The binder covers a largely helical face of its target, an HTH cro/C1-type domain-containing protein, where arginines, lysines and glutamines surround a few exposed leucines. Two binder helices lie across this face. Every structure and effect on binding described here comes from computational prediction, not from measurement.

Target sequence: MVNISIRYQIAQKVRSWRLKRGYTQKNLAGKIGVTYQIVLQYEKGTRKISIEKLYAIAEILSIGIVDLIPVSNEKICLKNEELNLIREYKKINESITKAKNKRSGKREYNT

Starting binder: SRKKEIAKLEKKKKKLEQKLEVLMNEITIIIKKLYRLRAELAAAGGKDPAIKAEIAKLEKKQKKKGDEFNKLEIELIEVMRQIEALQ

Predicted structure:
Amino acid sequence: MVNISIRYQIAQKVRSWRLKRGYTQKNLAGKIGVTYQIVLQYEKGTRKISIEKLYAIAEILSIGIVDLIPVSNEKICLKNEELNLIREYKKINESITKAKNKRSGKREYNT
Amino acid sequence: SRKKEIAKLEKKKKKLEQKLEVLMNEITIIIKKLYRLRAELAAAGGKDPAIKAEIAKLEKKQKKKGDEFNKLEIELIEVMRQIEALQ
């Protein structure tokens, strides 16, 4: 049994998809408007990725935001805090899907 | 043969991944030290020359390690493309 934090799981998915798309951390950083050190911290799991940046990463990598969030079928020993984080990220994905189906809209984010 | 070449590339990939992991850890440590030192400099009124010198030293080290990290990532991506092309 492995106790892996949600932040670390998202970090690993970002790194995996980034490498699949052939981007260095520096390349991704430039495309999402941050320093490479911030992308390194994202992928190390030492810095939380804002909702805005997670959206931007998914778009740059040409994937759905759900591809960056742990899937429901994983068997992981999680704390209540980590479960709340998964629930919050899934709400974000559902909002994105609904927005794409209905219409595009702009929203300001405080991160 | 093709299978033999893939095996060589997989070994190279694993070695690059290990080097990148070490560099990520080292850069992370430098980032944490810089965070503390910048807070200490601000608390000292922004003028402590010893703190400024240590920050400059670590920034130079961070840049050097970051450049190496980027170089190794380019190599890793190329190895991954070569493996994919042989499969």

The binder's first helix meets the target between Gln37 and Lys44, while its second mainly covers the stretch from Arg15 to Lys26. Each round alters the working design, the best so far. Substituted residues always belong to the binder, and the partners they contact belong to the target.

## Round 1: Glu54 and Asn70

Glu54 has no steady partner, while Asn70, on the second helix, hydrogen-bonds to Thr24 and rests against Lys26. How does a variant with Glu54 to Gln and Asn70 to Asp fare?

It fares better in the prediction and becomes the working design. Asp70 keeps both contacts and also packs against Thr24, while Gln54 makes no lasting contact. A negative charge near Lys26 plausibly helps, though the two substitutions are not tested separately.

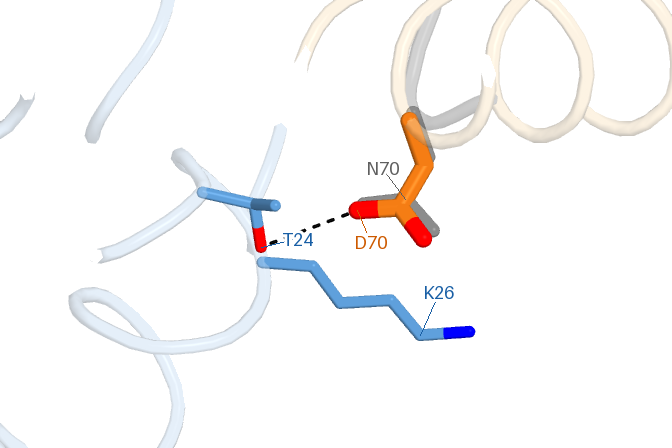
Asn70 to Asp beside target Thr24 and Lys26, with the old side chain gray, the new one orange and target residues blue. Throughout, dashed lines are the polar contacts of just the one model drawn; the text counts only contacts that most of the models share.

## Round 2: Met24 and Ile27

On the first helix, Met24 lies against Leu40, Glu43 and Lys44, and Ile27 also touches Leu40. Should Met24 to Val and Ile27 to Val go into affinity maturation?

No, together they are predicted to undermine binding severely. The variant has no reliable placement on the target. Thinner packing around Leu40 may contribute, as may valine's poor fit in helices, but neither substitution can be singled out.

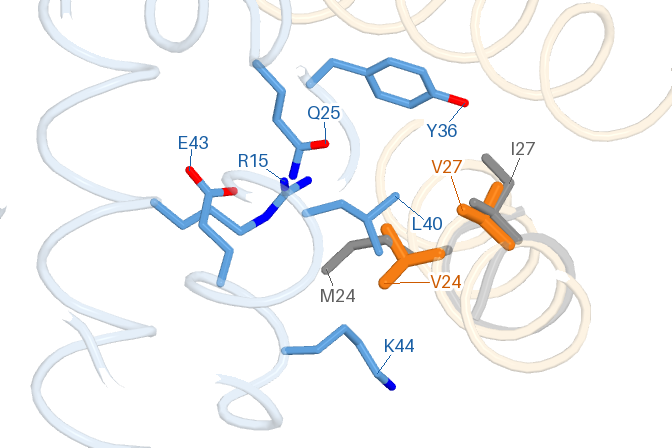
Met24 to Val and Ile27 to Val, laid onto the earlier pose near target Leu40, Glu43 and Lys44.

## Round 3: Gln62

Gln62, on the second helix, makes a backbone hydrogen bond to Tyr36, and both bonds to and packs against Gln37. Imagine a binder differing only by Gln62 to Asp. How would its affinity compare?

Its predicted affinity is higher, and Asp62 is carried forward. It keeps the hydrogen bonds and adds another to Tyr36, which now also touches the binder's Ile27. The short carboxylate seems well placed to accept bonds from these polar side chains.

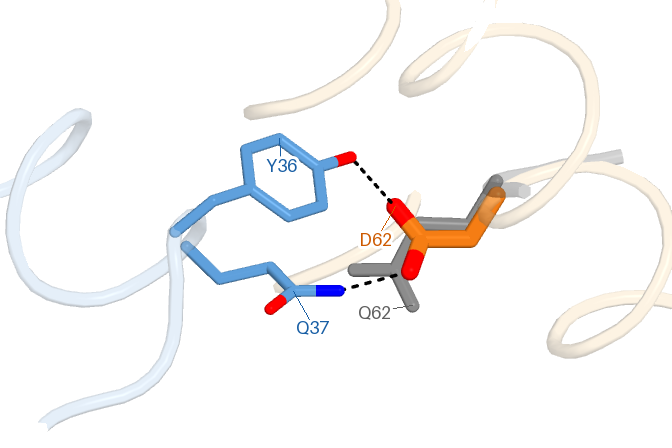
Gln62 to Asp beside target Tyr36 and Gln37.

## Round 4: Glu73 and Ile77

Glu73, on the second helix, forms salt bridges with Arg15 and Arg18, touches Thr24 and hydrogen-bonds to the backbone of Gln25, although it sits near the like-charged Glu43. Ile77 nestles against Leu19, Gly22, Tyr23 and Thr24. Do Glu73 to Gln and Ile77 to Tyr weaken the binder's hold?

Yes, the predicted hold is greatly reduced, and no dependable pose emerges. Neutral glutamine cannot form salt bridges, and tyrosine may be too bulky against the target's loop. Either could be responsible.

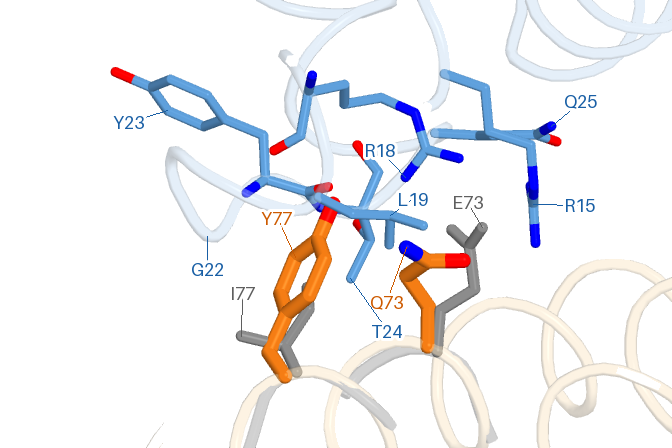
Glu73 to Gln and Ile77 to Tyr, laid onto the earlier pose near target Arg15, Arg18, Leu19 and Tyr23.

## Round 5: Ile27 and Ile31

Ile27 now touches Tyr36 and Leu40, and Ile31, one helical turn along, touches Gln37. How does the design fare with Ile27 to Val and Ile31 to Gln?

It is predicted to fare worse. Val27 reaches only Leu40, Gln31 still meets Gln37, and the binder's Asp62 loses its backbone bond to Tyr36. Together, the substitutions remove hydrophobic surface from the first helix, which probably loosens its fit.

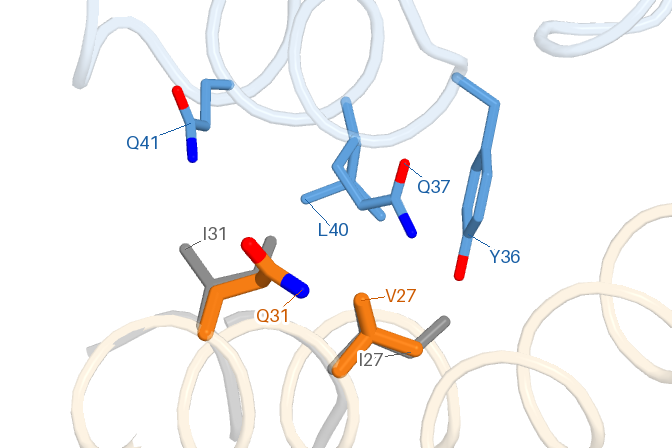
Ile27 to Val and Ile31 to Gln near target Tyr36, Gln37, Leu40 and Gln41.

## Round 6: Thr28, Tyr35 and Ala50

Thr28 leans on Lys44, whereas Tyr35, farther along the first helix, and Ala50, on the second, have no steady partners. Are Thr28 to Ala, Tyr35 to Glu and Ala50 to Gly worth adopting?

Yes, the set is predicted to boost binding, and all three enter the working design. Ala28 still touches Lys44, and Gly50 makes no steady contact. Glu35 gains a hydrogen bond to Gln41 and a salt bridge with Arg47. That charge pairing is the most visible explanation, though no variant isolates it.

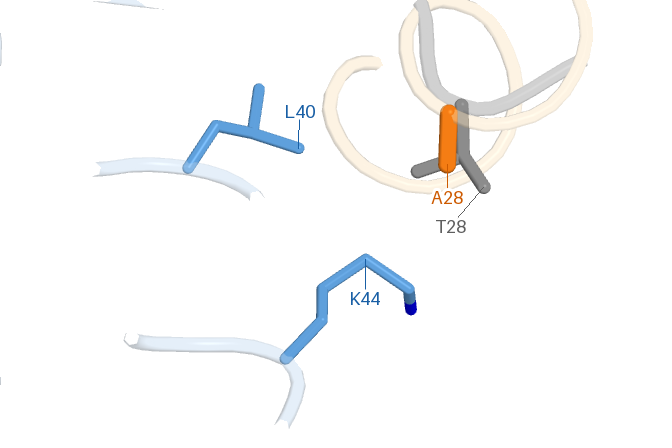
Thr28 to Ala near target Leu40 and Lys44.

## Round 7: Asn25 and Ile31

On the first helix, Asn25 hydrogen-bonds to Lys44, and Ile31 now packs against both Gln37 and Gln41. What would Asn25 to Met with Ile31 to Val do to affinity?

Predicted affinity falls. Met25 finds no steady partner, and Val31 touches only Gln37. Both the lost hydrogen bond and the shorter reach of valine could account for the decline.

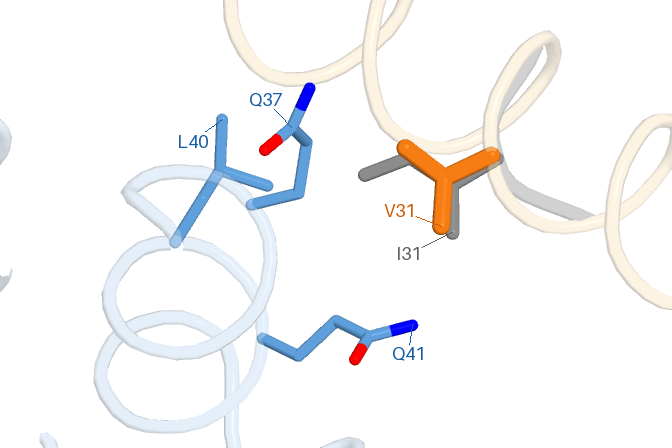
Ile31 to Val near target Gln37, Leu40 and Gln41.

## Round 8: Asn25

Asn25 remains in the working design, bonded to Lys44. Does Asn25 to Trp, on its own, loosen the binder's grip?

Yes, the modelled grip weakens. The pose shifts, with Trp25 lying against Lys44, Thr46, Glu82, Leu85, Ile86 and Tyr89 and hydrogen-bonding to Glu82. The binder's Glu21 gains salt bridges with Arg15 and Lys44 but also approaches the like-charged Glu82.

Meanwhile, the binder's Ile27 leaves Tyr36, its Ala28 leaves Lys44, and its Glu35 loses the bond to Gln41. The large ring apparently gains its new contacts at the expense of a better arrangement.

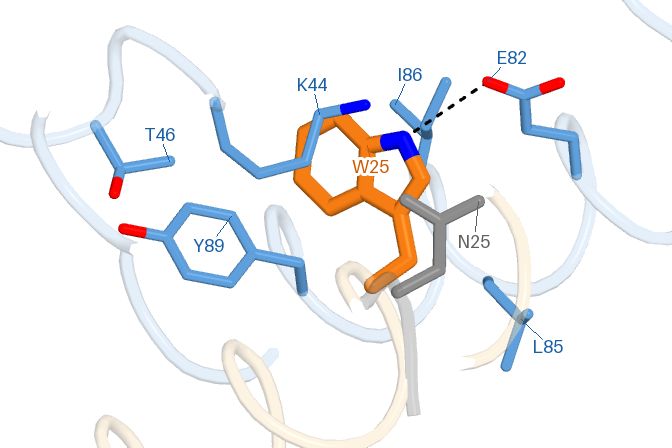
Asn25 to Trp among target Lys44, Thr46, Glu82, Leu85, Ile86 and Tyr89, with the old binder laid onto the new pose.

## Round 9: Phe69

Phe69, on the second helix, rests on Gln25. How does Phe69 to His compare with the working design?

The two fare about equally in the prediction, so Phe69 stays. His69 rests on Gln25 too, suggesting that a smaller, more polar ring can serve this contact.

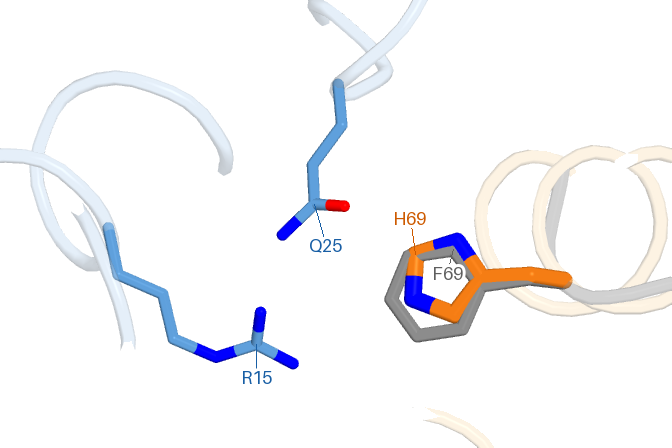
Phe69 to His near target Arg15 and Gln25.

## Round 10: Ile27, Glu35 and Glu73

Ile27 touches Tyr36 and Leu40, Glu35 engages Gln41 and Arg47, and Glu73 pairs with Arg15 and Arg18. Should Ile27 to His, Glu35 to Asp and Glu73 to Leu be taken forward?

No, predicted binding deteriorates sharply, leaving no trustworthy pose. Leucine offers the arginines no countercharge, histidine brings polarity to a hydrophobic contact, and aspartate shortens the reach toward Arg47. Their separate costs are unknown.

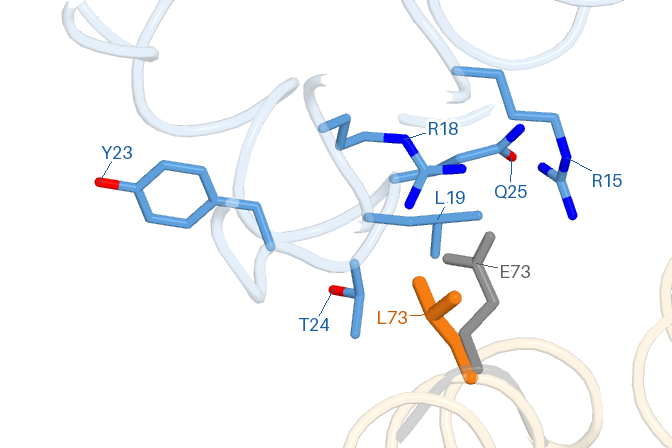
Glu73 to Leu, laid onto the earlier pose near target Arg15, Arg18, Thr24 and Gln25.

## Round 11: Met24, Asp70 and Glu73

Met24 lies against Leu40 and Lys44, Asp70 meets Thr24 and Lys26, and Glu73 bridges Arg15 and Arg18. Suppose the binder carries Met24 to Ala, Asp70 to Glu and Glu73 to Asp. Where would its affinity stand?

Predicted affinity is roughly unchanged, and the working design stays as it is. Ala24 touches only Leu40, and Glu70 keeps the contacts of Asp70. Asp73 retains Arg18, Thr24 and the Gln25 backbone, but no longer pairs with Arg15 or sits close to Glu43. The binder's Glu35 loses its bond to Gln41.

Preserving both negative charges may be what makes this tolerable. The result also suggests that lost bulk at position 24 does not by itself explain round 2.

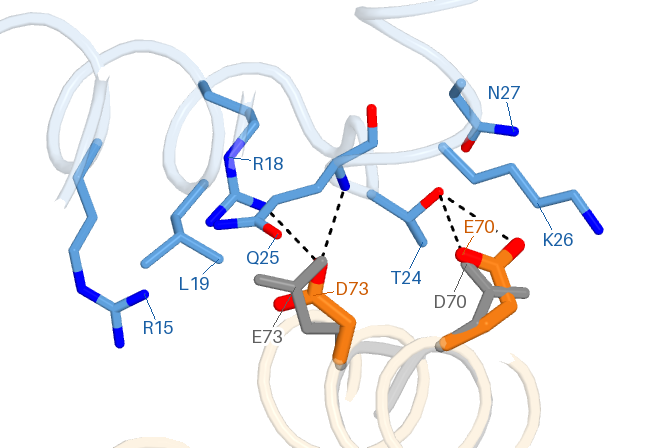
Glu73 to Asp and Asp70 to Glu near target Arg15, Arg18, Thr24, Gln25 and Lys26.

## Round 12: Glu73

Glu73 sits between the two arginines and the backbone of Gln25. Does Glu73 to Trp alone reduce the hold on the target?

Yes, the predicted hold is far weaker, and the binder cannot be placed with confidence. This time the loss belongs to position 73 alone. Tryptophan removes the charge and probably crowds a polar site suited to a carboxylate.

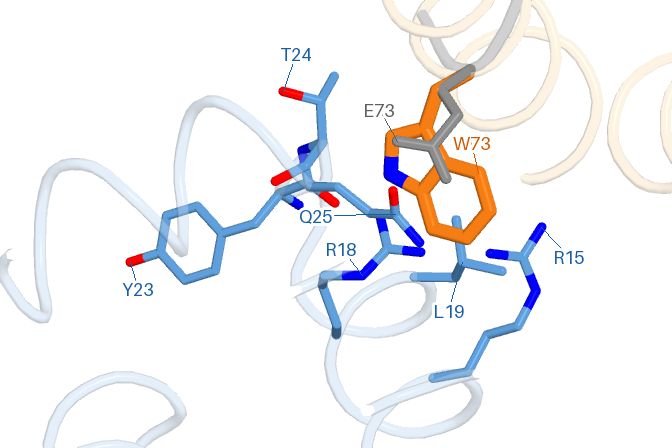
Glu73 to Trp, laid onto the earlier pose near target Arg15, Arg18, Thr24 and Gln25.

## Round 13: Glu21, Asp70 and Ile74

Glu21, on the first helix, has no steady partner. On the second, Asp70 bonds to Thr24 and touches Lys26, while Ile74 only grazes Thr24. How does a variant with Glu21 to Tyr, Asp70 to Arg and Ile74 to Leu fare?

It fares much worse in the prediction, with no convincing pose. Arg70 is the likeliest cause, since it would put a long, positive side chain beside Lys26, but the other two substitutions may contribute.

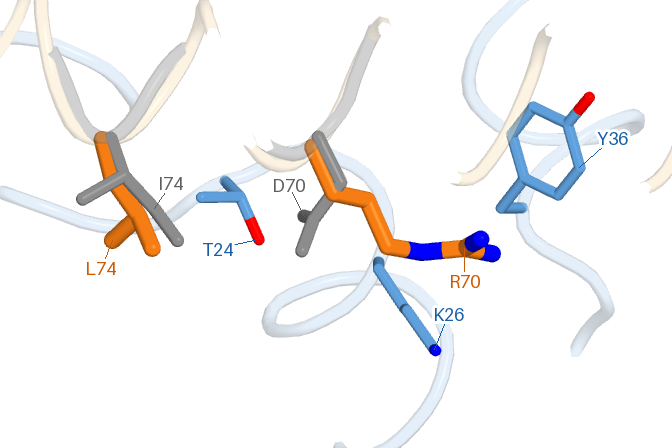
Asp70 to Arg and Ile74 to Leu, laid onto the earlier pose near target Thr24, Lys26 and Tyr36.

## Round 14: Leu20, Glu73 and Arg81

Leu20, on the first helix, just brushes Arg15. On the second, Glu73 pairs with Arg15 and Arg18, and Arg81 has no lasting contact. Do Leu20 to Lys, Glu73 to Thr and Arg81 to Tyr belong in the design?

No, they are predicted to damage binding badly, and the pose is uncertain. As in rounds 4, 10 and 12, position 73 loses its acid, which is probably the main problem. Lys20 could add repulsion near Arg15.

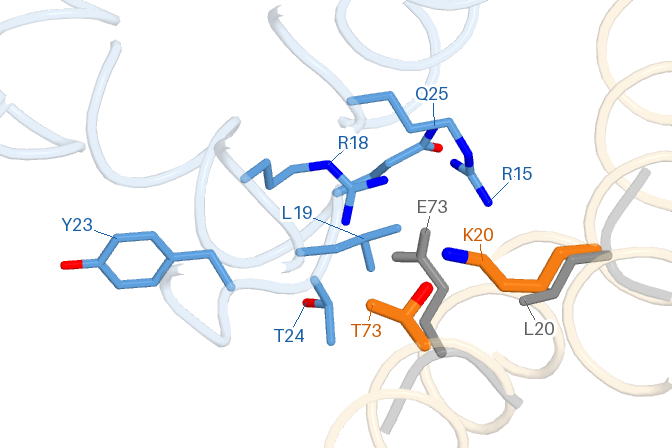
Glu73 to Thr and Leu20 to Lys, laid onto the earlier pose near target Arg15, Arg18 and Gln25.

## Round 15: Phe69 and Ile74

Phe69 lies on Gln25, and Ile74 makes only glancing contact with Thr24. How would affinity respond to Phe69 to Tyr and Ile74 to Ser?

Computed affinity is comparable, and neither is kept. Tyr69 stays on Gln25 and adds a hydrogen bond to Arg15, while Ser74 still only skims Thr24. The contacts do not explain why the extra bond brings no gain.

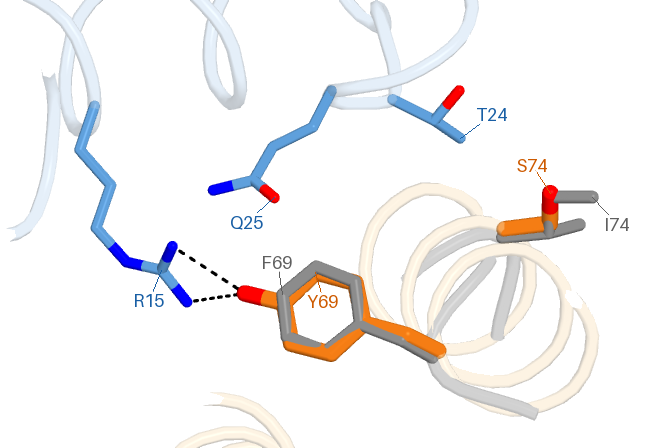
Phe69 to Tyr and Ile74 to Ser near target Arg15, Thr24 and Gln25.

## Round 16: Ile27

Ile27 packs against Tyr36 and Leu40. Does Ile27 to Leu lessen the binder's hold?

No, the predicted hold is essentially unaffected, and Ile27 is retained. Leu27 keeps Leu40 but loses Tyr36, while the binder's Met24 gains contact with Glu43 and its Ile31 with Leu40. A hydrophobic side chain of equal size seems sufficient, so the Tyr36 contact appears dispensable.

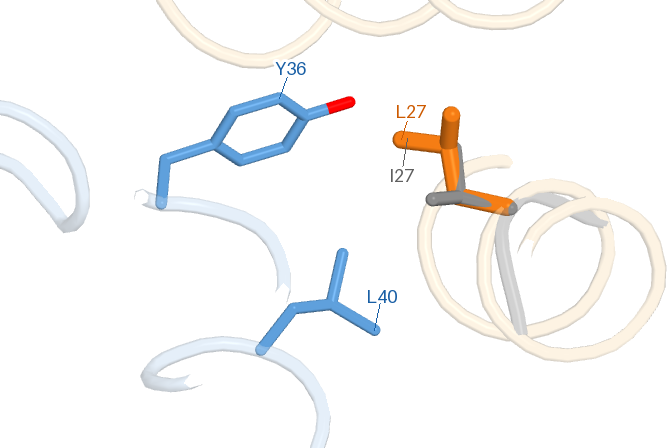
Ile27 to Leu beside target Tyr36 and Leu40, with the old binder laid onto the new pose.

## What this target wants

The best design is the one reached in round 6, combining Thr28 to Ala, Tyr35 to Glu, Ala50 to Gly, Glu54 to Gln, Gln62 to Asp and Asn70 to Asp. It is predicted to bind far better than the starting design, with a confidently modelled interface.

Final binder: SRKKEIAKLEKKKKKLEQKLEVLMNEIAIIIKKLERLRAELAAAGGKDPGIKAQIAKLEKKDKKKGDEFDKLEIELIEVMRQIEALQ

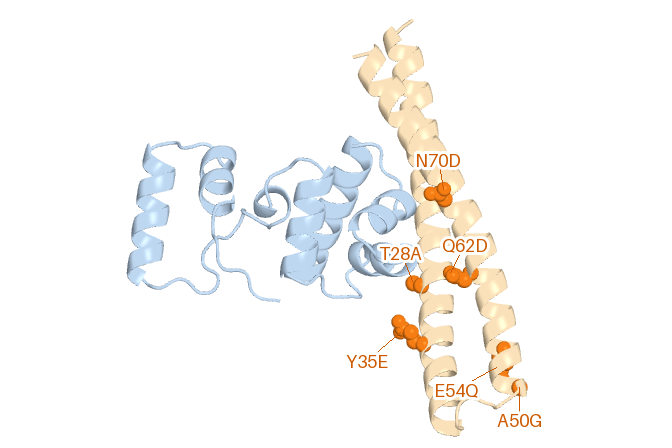
The whole final complex, with the target pale blue, the binder pale orange and side chains that differ from the start as orange spheres.

Above all, the predictions favor an acid at binder position 73, facing the target's Arg15 and Arg18. Glutamate reaches both, and aspartate is tolerated in the one combination tried. They also favor aspartate at 62 for Tyr36 and Gln37 and, on evidence from combined substitutions, an acid at 70 beside Thr24 and Lys26 and glutamate at 35 for Gln41 and Arg47.

On the binder's first helix, they favor isoleucine or leucine at 27 against the target's Leu40, isoleucine at 31 against Gln37 and Gln41, and asparagine at 25 for Lys44. On the second, position 69 accepts each ring tried. The binder's Leu76, Ile77 and Met80 cover the target's Leu19, though their individual importance is untested.

The predictions argue against uncharged residues at 73 and tryptophan at 25. Less directly, they argue against a positive charge at 70 and smaller or polar replacements at 27 and 31.